Client: A leucine lies at the heart of this site on a LytR/AlgR family response regulator transcription factor from Flavobacterium.

The target sequence is MINKYKAIIVDDEINSILLLKHFIRRHCVNIEIIGEALTADSAVSLINKLEPDILLLDIWLHGKDIFEVLDHIKIYKAQAVFVTSHDEYALKAMKYIDIDYILKPVIIEDLIISVNRAVRKIEQKQYFDFNKGLQIRRKKNKSL

The starting 64-residue minibinder is MSEERRERRQALEFAEFVVARAEENGREVNARAFESLLPAYVRRSPRFAEYFEEALRELEERRR

Computed backbone of the complex, before any changes:
Amino acid sequence: MINKYKAIIVDDEINSILLLKHFIRRHCVNIEIIGEALTADSAVSLINKLEPDILLLDIWLHGKDIFEVLDHIKIYKAQAVFVTSHDEYALKAMKYIDIDYILKPVIIEDLIISVNRAVRKIEQKQYFDFNKGLQIRRKKNKSL
Amino acid sequence: MSEERRERRQALEFAEFVVARAEENGREVNARAFESLLPAYVRRSPRFAEYFEEALRELEERRR
Repeated sequence: MINKYKAIIVDDEINSILLLKHFIRRHCVNIEIIGEALTADSAVSLINKLEPDILLLDIWLHGKDIFEVLDHIKIYKAQAVFVTSHDEYALKAMKYIDIDYILKPVIIEDLIISVNRAVRKIEQKQYFDFNKGLQIRRKKNKSL
Repeated sequence: MSEERRERRQALEFAEFVVARAEENGREVNARAFESLLPAYVRRSPRFAEYFEEALRELEERRR
């Protein structure tokens, strides 16, 4: 009774996508990558169409912040793991809305831990609140 | 030991990714695969480039 969890990778760098796919294929055998997206807008369309269980999300996509579009995601039974090089931004969001993230460069042990945590949350029926994107943008603007 | 072993494992896994990319696209494409990724690993771990080169040599020996 091994479940396969469906995942989508969102990153504007194709080599980052390919690296994550390689590591997941080798080390996270209960995860199936069912799609990839290079832009924030195409990510929303793909996520709503394919209804994945896990999202692996870069924050910055060609100068656009993924949090600007999170509230356009209509699914409600998914977890998100953010994979990004923007540690200052993620640190602020972590304190404010308690998000899970991995800093680039991706280290295999960090990836395994974060993916396993996301799976455990799904098994406990705990899901990511996609309306948090509006909160993150408002806090970022107010601290200016 | 444990930290060095983790770094060597990470370097081997990255080298396997680079070789897999080269095999899919011919031998010349692996340079592109790591030009955008390798520098970040090296900045995080000063000896990563050394471990990566060792891993590449090990993988090449296995293919003979």

How do they meet?

Consultant: All structures and binding outcomes here come from computation, not measurement. That leucine, the target's Leu19, touches the binder's Phe14 and Phe17 from helix 1, and Leu37 and Tyr41 from helix 2. Nearby, the target offers a loop from Lys104 to Ile107 and charged partners in Arg26 and Glu109.

Client: How does predicted affinity change with the binder swap Arg9 to Gln, in helix 1?

Consultant: It falls. Arg9 only grazes the target's His27, and Gln makes no lasting contact. So faint a touch hardly explains the drop.

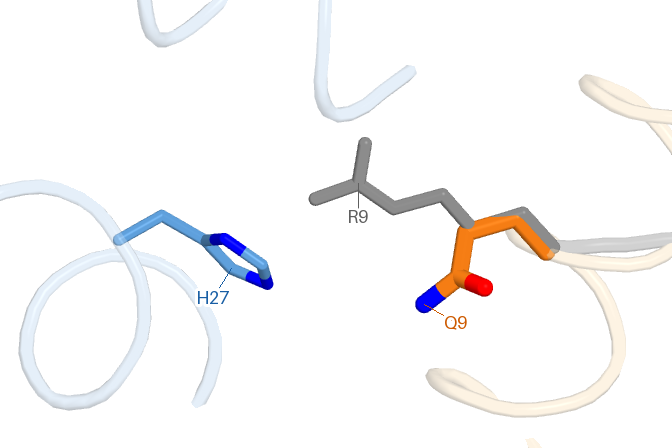
Arg9 to Gln beside His27, with the old side chain gray, the new one orange and target residues blue. The close-ups each come from a single predicted structure, whose polar contacts are dashed; the description keeps to bonds found in a majority of the models.

Client: Is it correct that Ala33 to Pro, in the binder's loop, outperforms the best design so far?

Consultant: No, it is predicted to underperform. Ala brushes the target's Asn15, while Pro gives a backbone hydrogen bond to it. However, the binder's Arg6 loses its salt bridge to target Glu109, which may offset that.

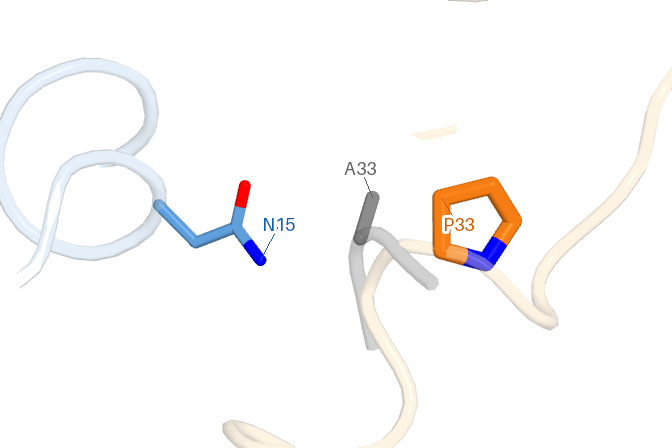
Ala33 to Pro beside target Asn15.

Client: Does the Glu13 to Leu variant, in helix 1, bind better?

Consultant: No, it does worse in the predictions. Glu13 forms a salt bridge with target Arg26, hydrogen-bonds to His27 and rests against Ile108. Leu keeps Ile108 and reaches Phe23, but cannot make either polar link, and the binder shifts. This spot seems to suit an acid better.

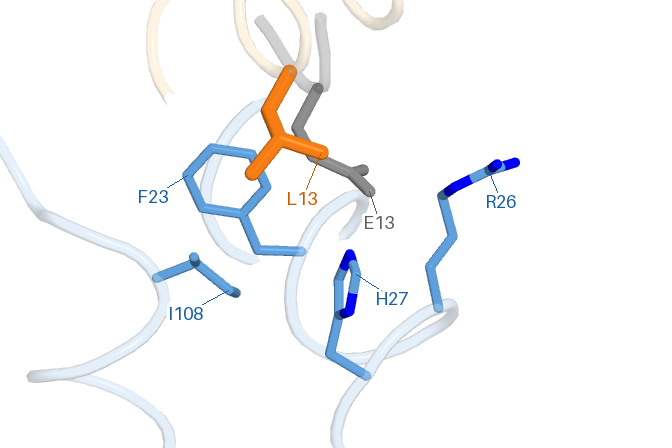
Glu13 to Leu among target Phe23, Arg26, His27 and Ile108.

Client: Should Gln10 to Arg in helix 1, with Ala40 to Met in helix 2, count as a gain?

Consultant: No, the pair loses predicted binding. Gln10 hydrogen-bonds to the target backbone at Val106 and Ile108. Arg trades those bonds for a salt bridge with Glu109, while the binder's Arg6 loses its own. Met adds target Lys104 to Ala's contact with Pro105. Neither swap can be blamed individually.

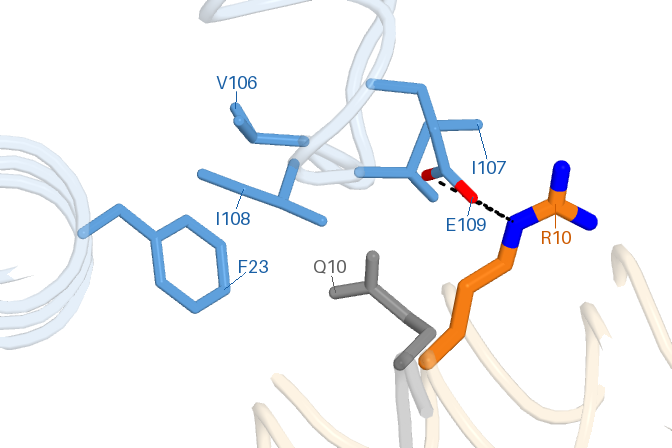
Gln10 to Arg near target Val106, Ile107, Ile108 and Glu109.

Client: Does Gln10 to His with Phe17 to Val, both in helix 1, lose or gain affinity?

Consultant: It loses a great deal of predicted affinity, and no reliable binding arrangement emerges. Phe17 normally covers target Leu18, Leu19 and His22. Val may be too small for that, though His could also disturb Gln10's backbone bonds.

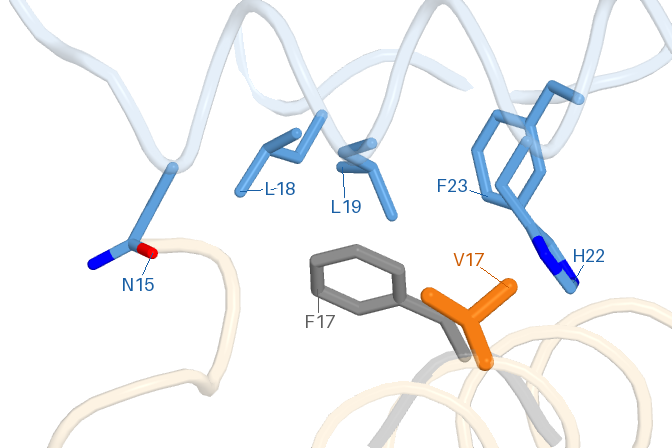
Phe17 to Val, overlaid on the earlier pose, near target Leu18, Leu19 and His22.

Client: Would Met1 to Val, at the binder's tip, with Gln10 to Asn raise or lower binding?

Consultant: Lower it sharply, the predictions say. Neither residue at position 1 holds onto the target. The shorter Asn keeps the bond to target Ile108 but misses Val106, while the binder's Arg6 and Arg9 add contacts. These changes don't readily explain so large a fall.

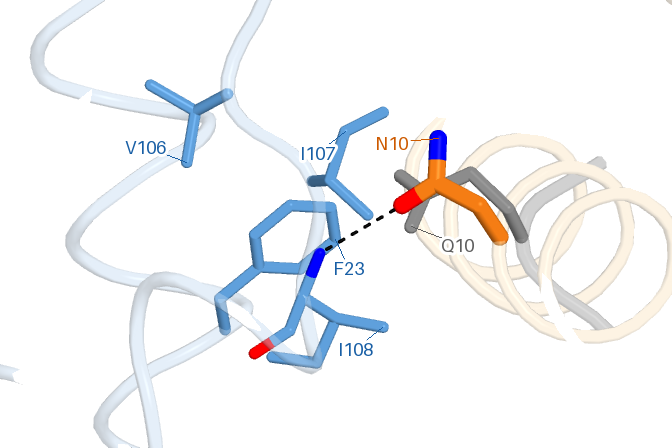
Gln10 to Asn near target Val106, Ile107 and Ile108.

Client: Describe the change in predicted affinity from Arg21 to Gln in helix 1, with Pro39 to Asn in helix 2.

Consultant: It rises, and this becomes the best design so far. Gln touches target Leu18 as Arg does, and position 39 stays off the target. The binder's Ala33 gains a backbone bond to target Asn15, while its Arg44 leaves Ile107. Removing a proline might steady helix 2, but the credit cannot be divided.

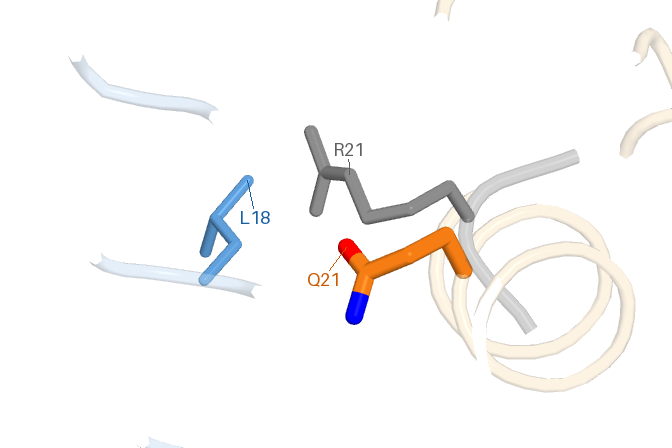
Arg21 to Gln beside target Leu18.

Client: Building on that, is it correct that Glu24 to Ile in helix 1, with Arg44 to Phe in helix 2, does better?

Consultant: No, it is predicted to do far worse, with no dependable placement on the target. Glu24 only skims target Arg25, whereas Arg44 hydrogen-bonds to His86 and leans on Pro105. Phe cannot supply that bond, though either greasy replacement could be responsible.

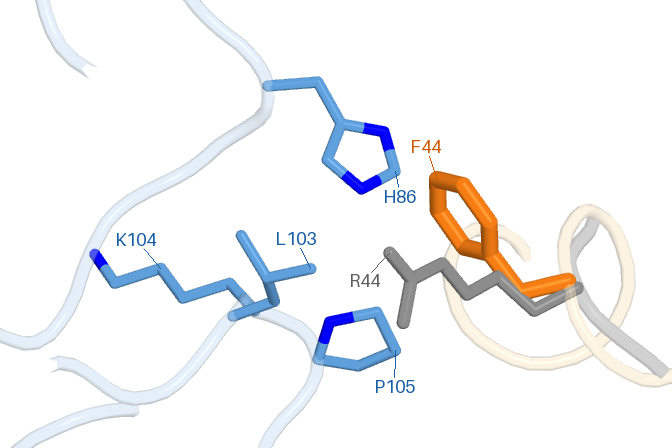
Arg44 to Phe, overlaid on the earlier pose, near target His86, Lys104 and Pro105.

Client: Does Gln10 to Ala outperform the best design so far?

Consultant: No, they are predicted to perform alike, so Gln stays. Ala gives up the backbone bonds and scarcely reaches target Ile107, while the binder's Arg9 settles against Ile108 and Glu109. Gln's bonds appear dispensable here.

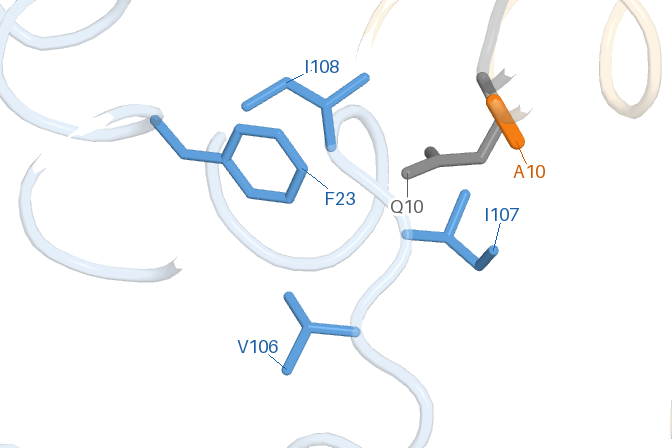
Gln10 to Ala near target Val106, Ile107 and Ile108.

Client: Is Tyr41 to Lys, in helix 2, a gain-of-binding variant?

Consultant: No, predicted binding drops steeply, and the modelled placement becomes uncertain. Tyr41 lies against target Leu19, Pro105, Val106 and Ile107, and hydrogen-bonds to the Val106 backbone. A flexible, charged Lys probably fills this hydrophobic patch poorly.

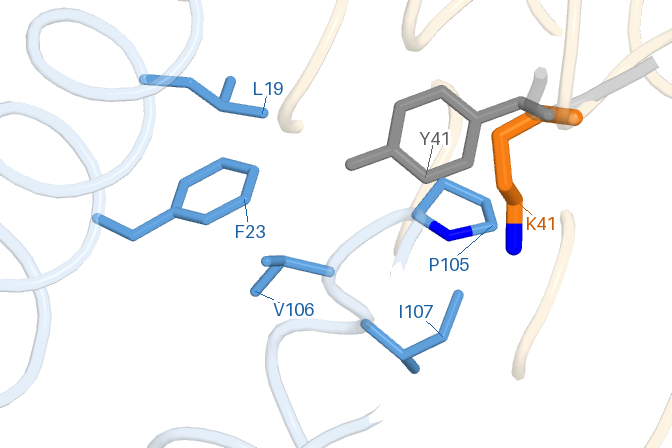
Tyr41 to Lys, overlaid on the earlier pose, near target Leu19, Pro105, Val106 and Ile107.

Client: Tell me whether Phe17 to Ile loses or gains affinity.

Consultant: It loses predicted affinity. Ile still meets target Leu19 and His22, but drops Leu18 and the backbone bond to His22. The binder's Leu37 also slips off Leu19. The broad ring seems to cover this surface better than a branched chain.

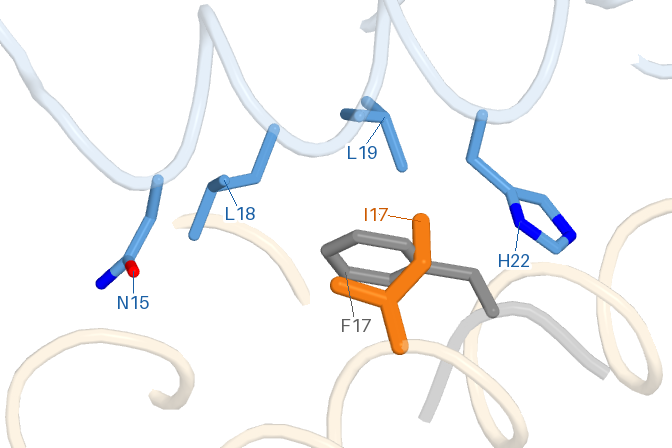
Phe17 to Ile near target Leu18, Leu19 and His22.

Client: Would Tyr41 to Phe be expected to raise or lower binding?

Consultant: Lower it, most likely. Phe keeps the ring's contacts but lacks the hydroxyl, so the bond to the target's Val106 backbone goes. The binder's Gln21 also leaves Leu18. This suggests the hydroxyl contributes beyond the ring's packing.

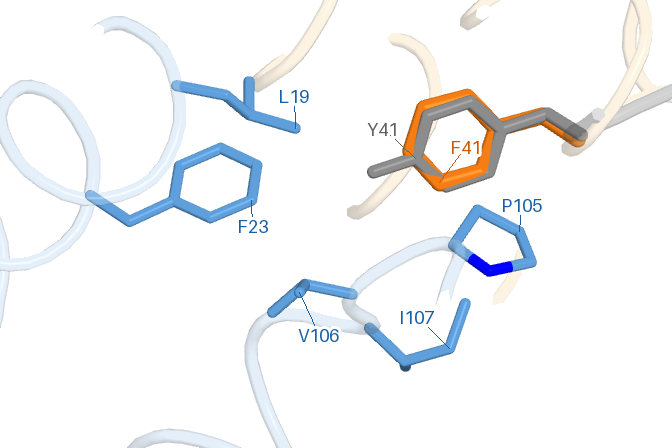
Tyr41 to Phe near target Leu19, Pro105, Val106 and Ile107.

Client: What does Ala33 to Pro do to predicted affinity now, with Gln21 and Asn39 present?

Consultant: It raises it, giving a new best design so far. Both Ala and Pro make the backbone bond to target Asn15, so contacts don't explain the gain. Proline may stiffen the loop, but since the same swap hurts the starting design, any benefit seems to depend on its surroundings.

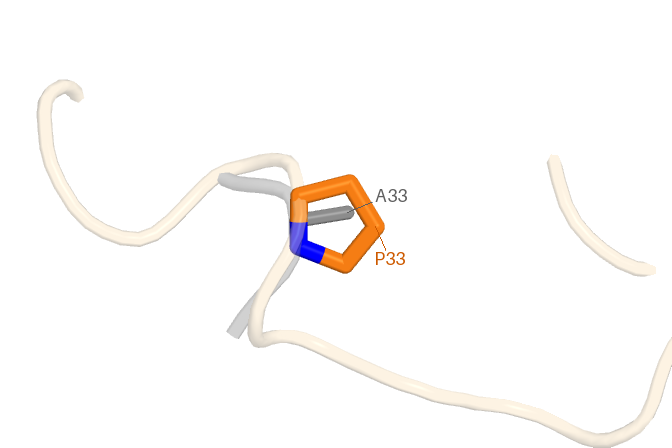
Ala33 to Pro in the binder's loop.

Client: With Pro33 kept, is it correct that Leu37 to Ala with Tyr41 to Val, both in helix 2, improves binding?

Consultant: No, predicted binding is far weaker, with no convincing docked arrangement. Leu37 ordinarily presses on target Asn15 and Leu19, and Tyr41 spans Leu19 and the target's loop. Shrinking both probably hollows out the interface, though their shares are unknown.

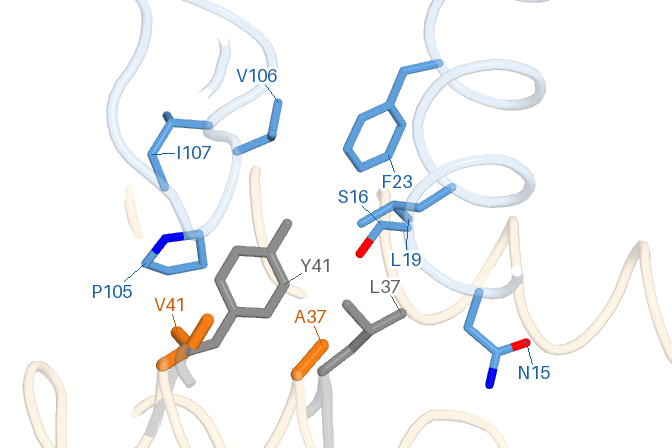
Leu37 to Ala and Tyr41 to Val, overlaid on the earlier pose, near target Asn15, Leu19 and Val106.

Client: Does Glu16 to Asp in helix 1, with Ala40 to Leu, beat the best design so far?

Consultant: No, the predictions put them level, and neither swap is kept. Asp preserves the salt bridge to target Arg26 and adds a hydrogen bond to His22. Leu, like Ala, touches Pro105. The pair seems tolerated because charge and packing both survive.

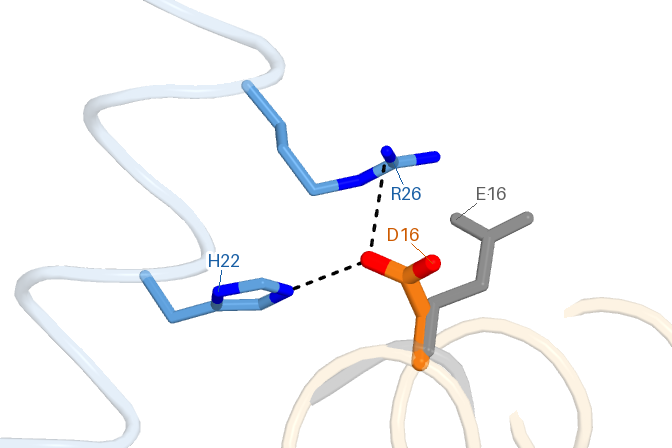
Glu16 to Asp beside target His22 and Arg26.

Client: Should Phe34 to Gln, in the binder's loop, be considered a gain?

Consultant: No, it brings a large predicted loss. Phe34 rests on target Asn15, and Gln makes no persistent contact. That alone seems too little to explain it, so the ring may also support the binder's own fold.

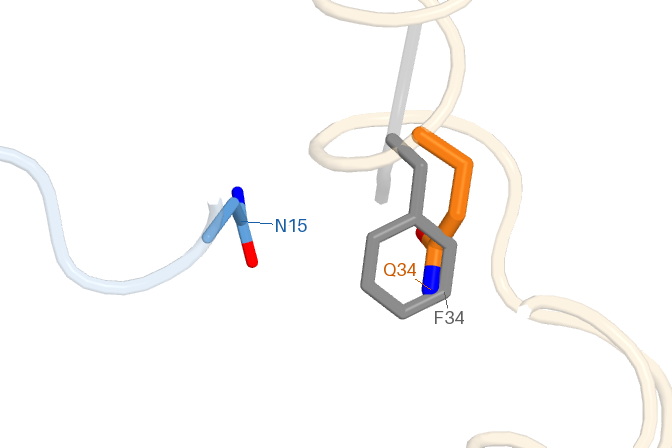
Phe34 to Gln beside target Asn15.

Client: Does Gln10 to Asp lose or gain affinity?

Consultant: Neither, in the predictions, so Gln remains. Asp still touches target Ile107 but forfeits the backbone bonds to Val106 and Ile108. As with Ala, losing them appears to cost little.

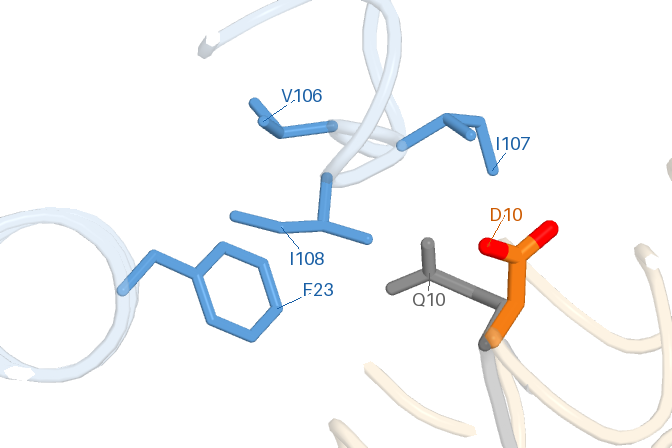
Gln10 to Asp near target Val106, Ile107 and Ile108.

Client: Which design is best overall?

Consultant: The one carrying Arg21 to Gln, Pro39 to Asn and Ala33 to Pro. It is predicted to bind far better than the start, with a confidently modelled interface.

Its sequence is MSEERRERRQALEFAEFVVAQAEENGREVNARPFESLLNAYVRRSPRFAEYFEEALRELEERRR

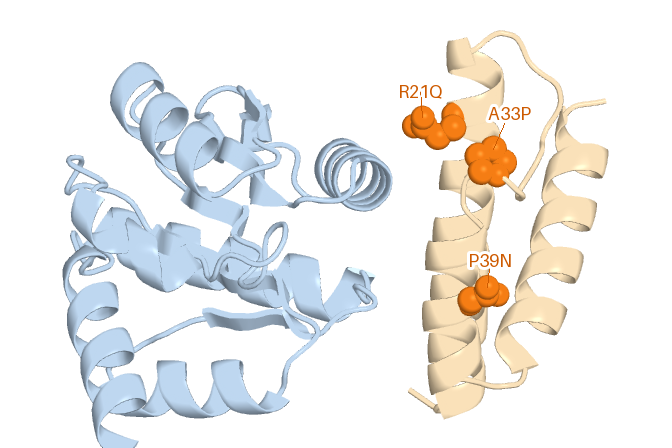
The final complex, with the target pale blue, the binder pale orange and the changed side chains as orange spheres.

Client: What does this target want from a binder?

Consultant: The predictions favor large hydrophobic side chains around target Leu19. Binder Tyr41 supplies both a ring and a hydroxyl for the Val106 backbone, and Phe17 spans Leu18, Leu19 and His22. Phe14 and Leu37 complete that cluster, though neither is varied alone. Toward target Arg26, the favored designs keep Glu13 and an acid at 16. They also retain Phe34 by target Asn15 and Arg9 near Glu109.

Position 10 accepts Ala or Asp, although paired swaps involving Arg, His or Asn fare badly. Pro33 helps in the design that already has Gln21 and Asn39. The predictions argue against a smaller side chain at 17, a charge or missing hydroxyl at 41, Leu at 13 and Gln at 34.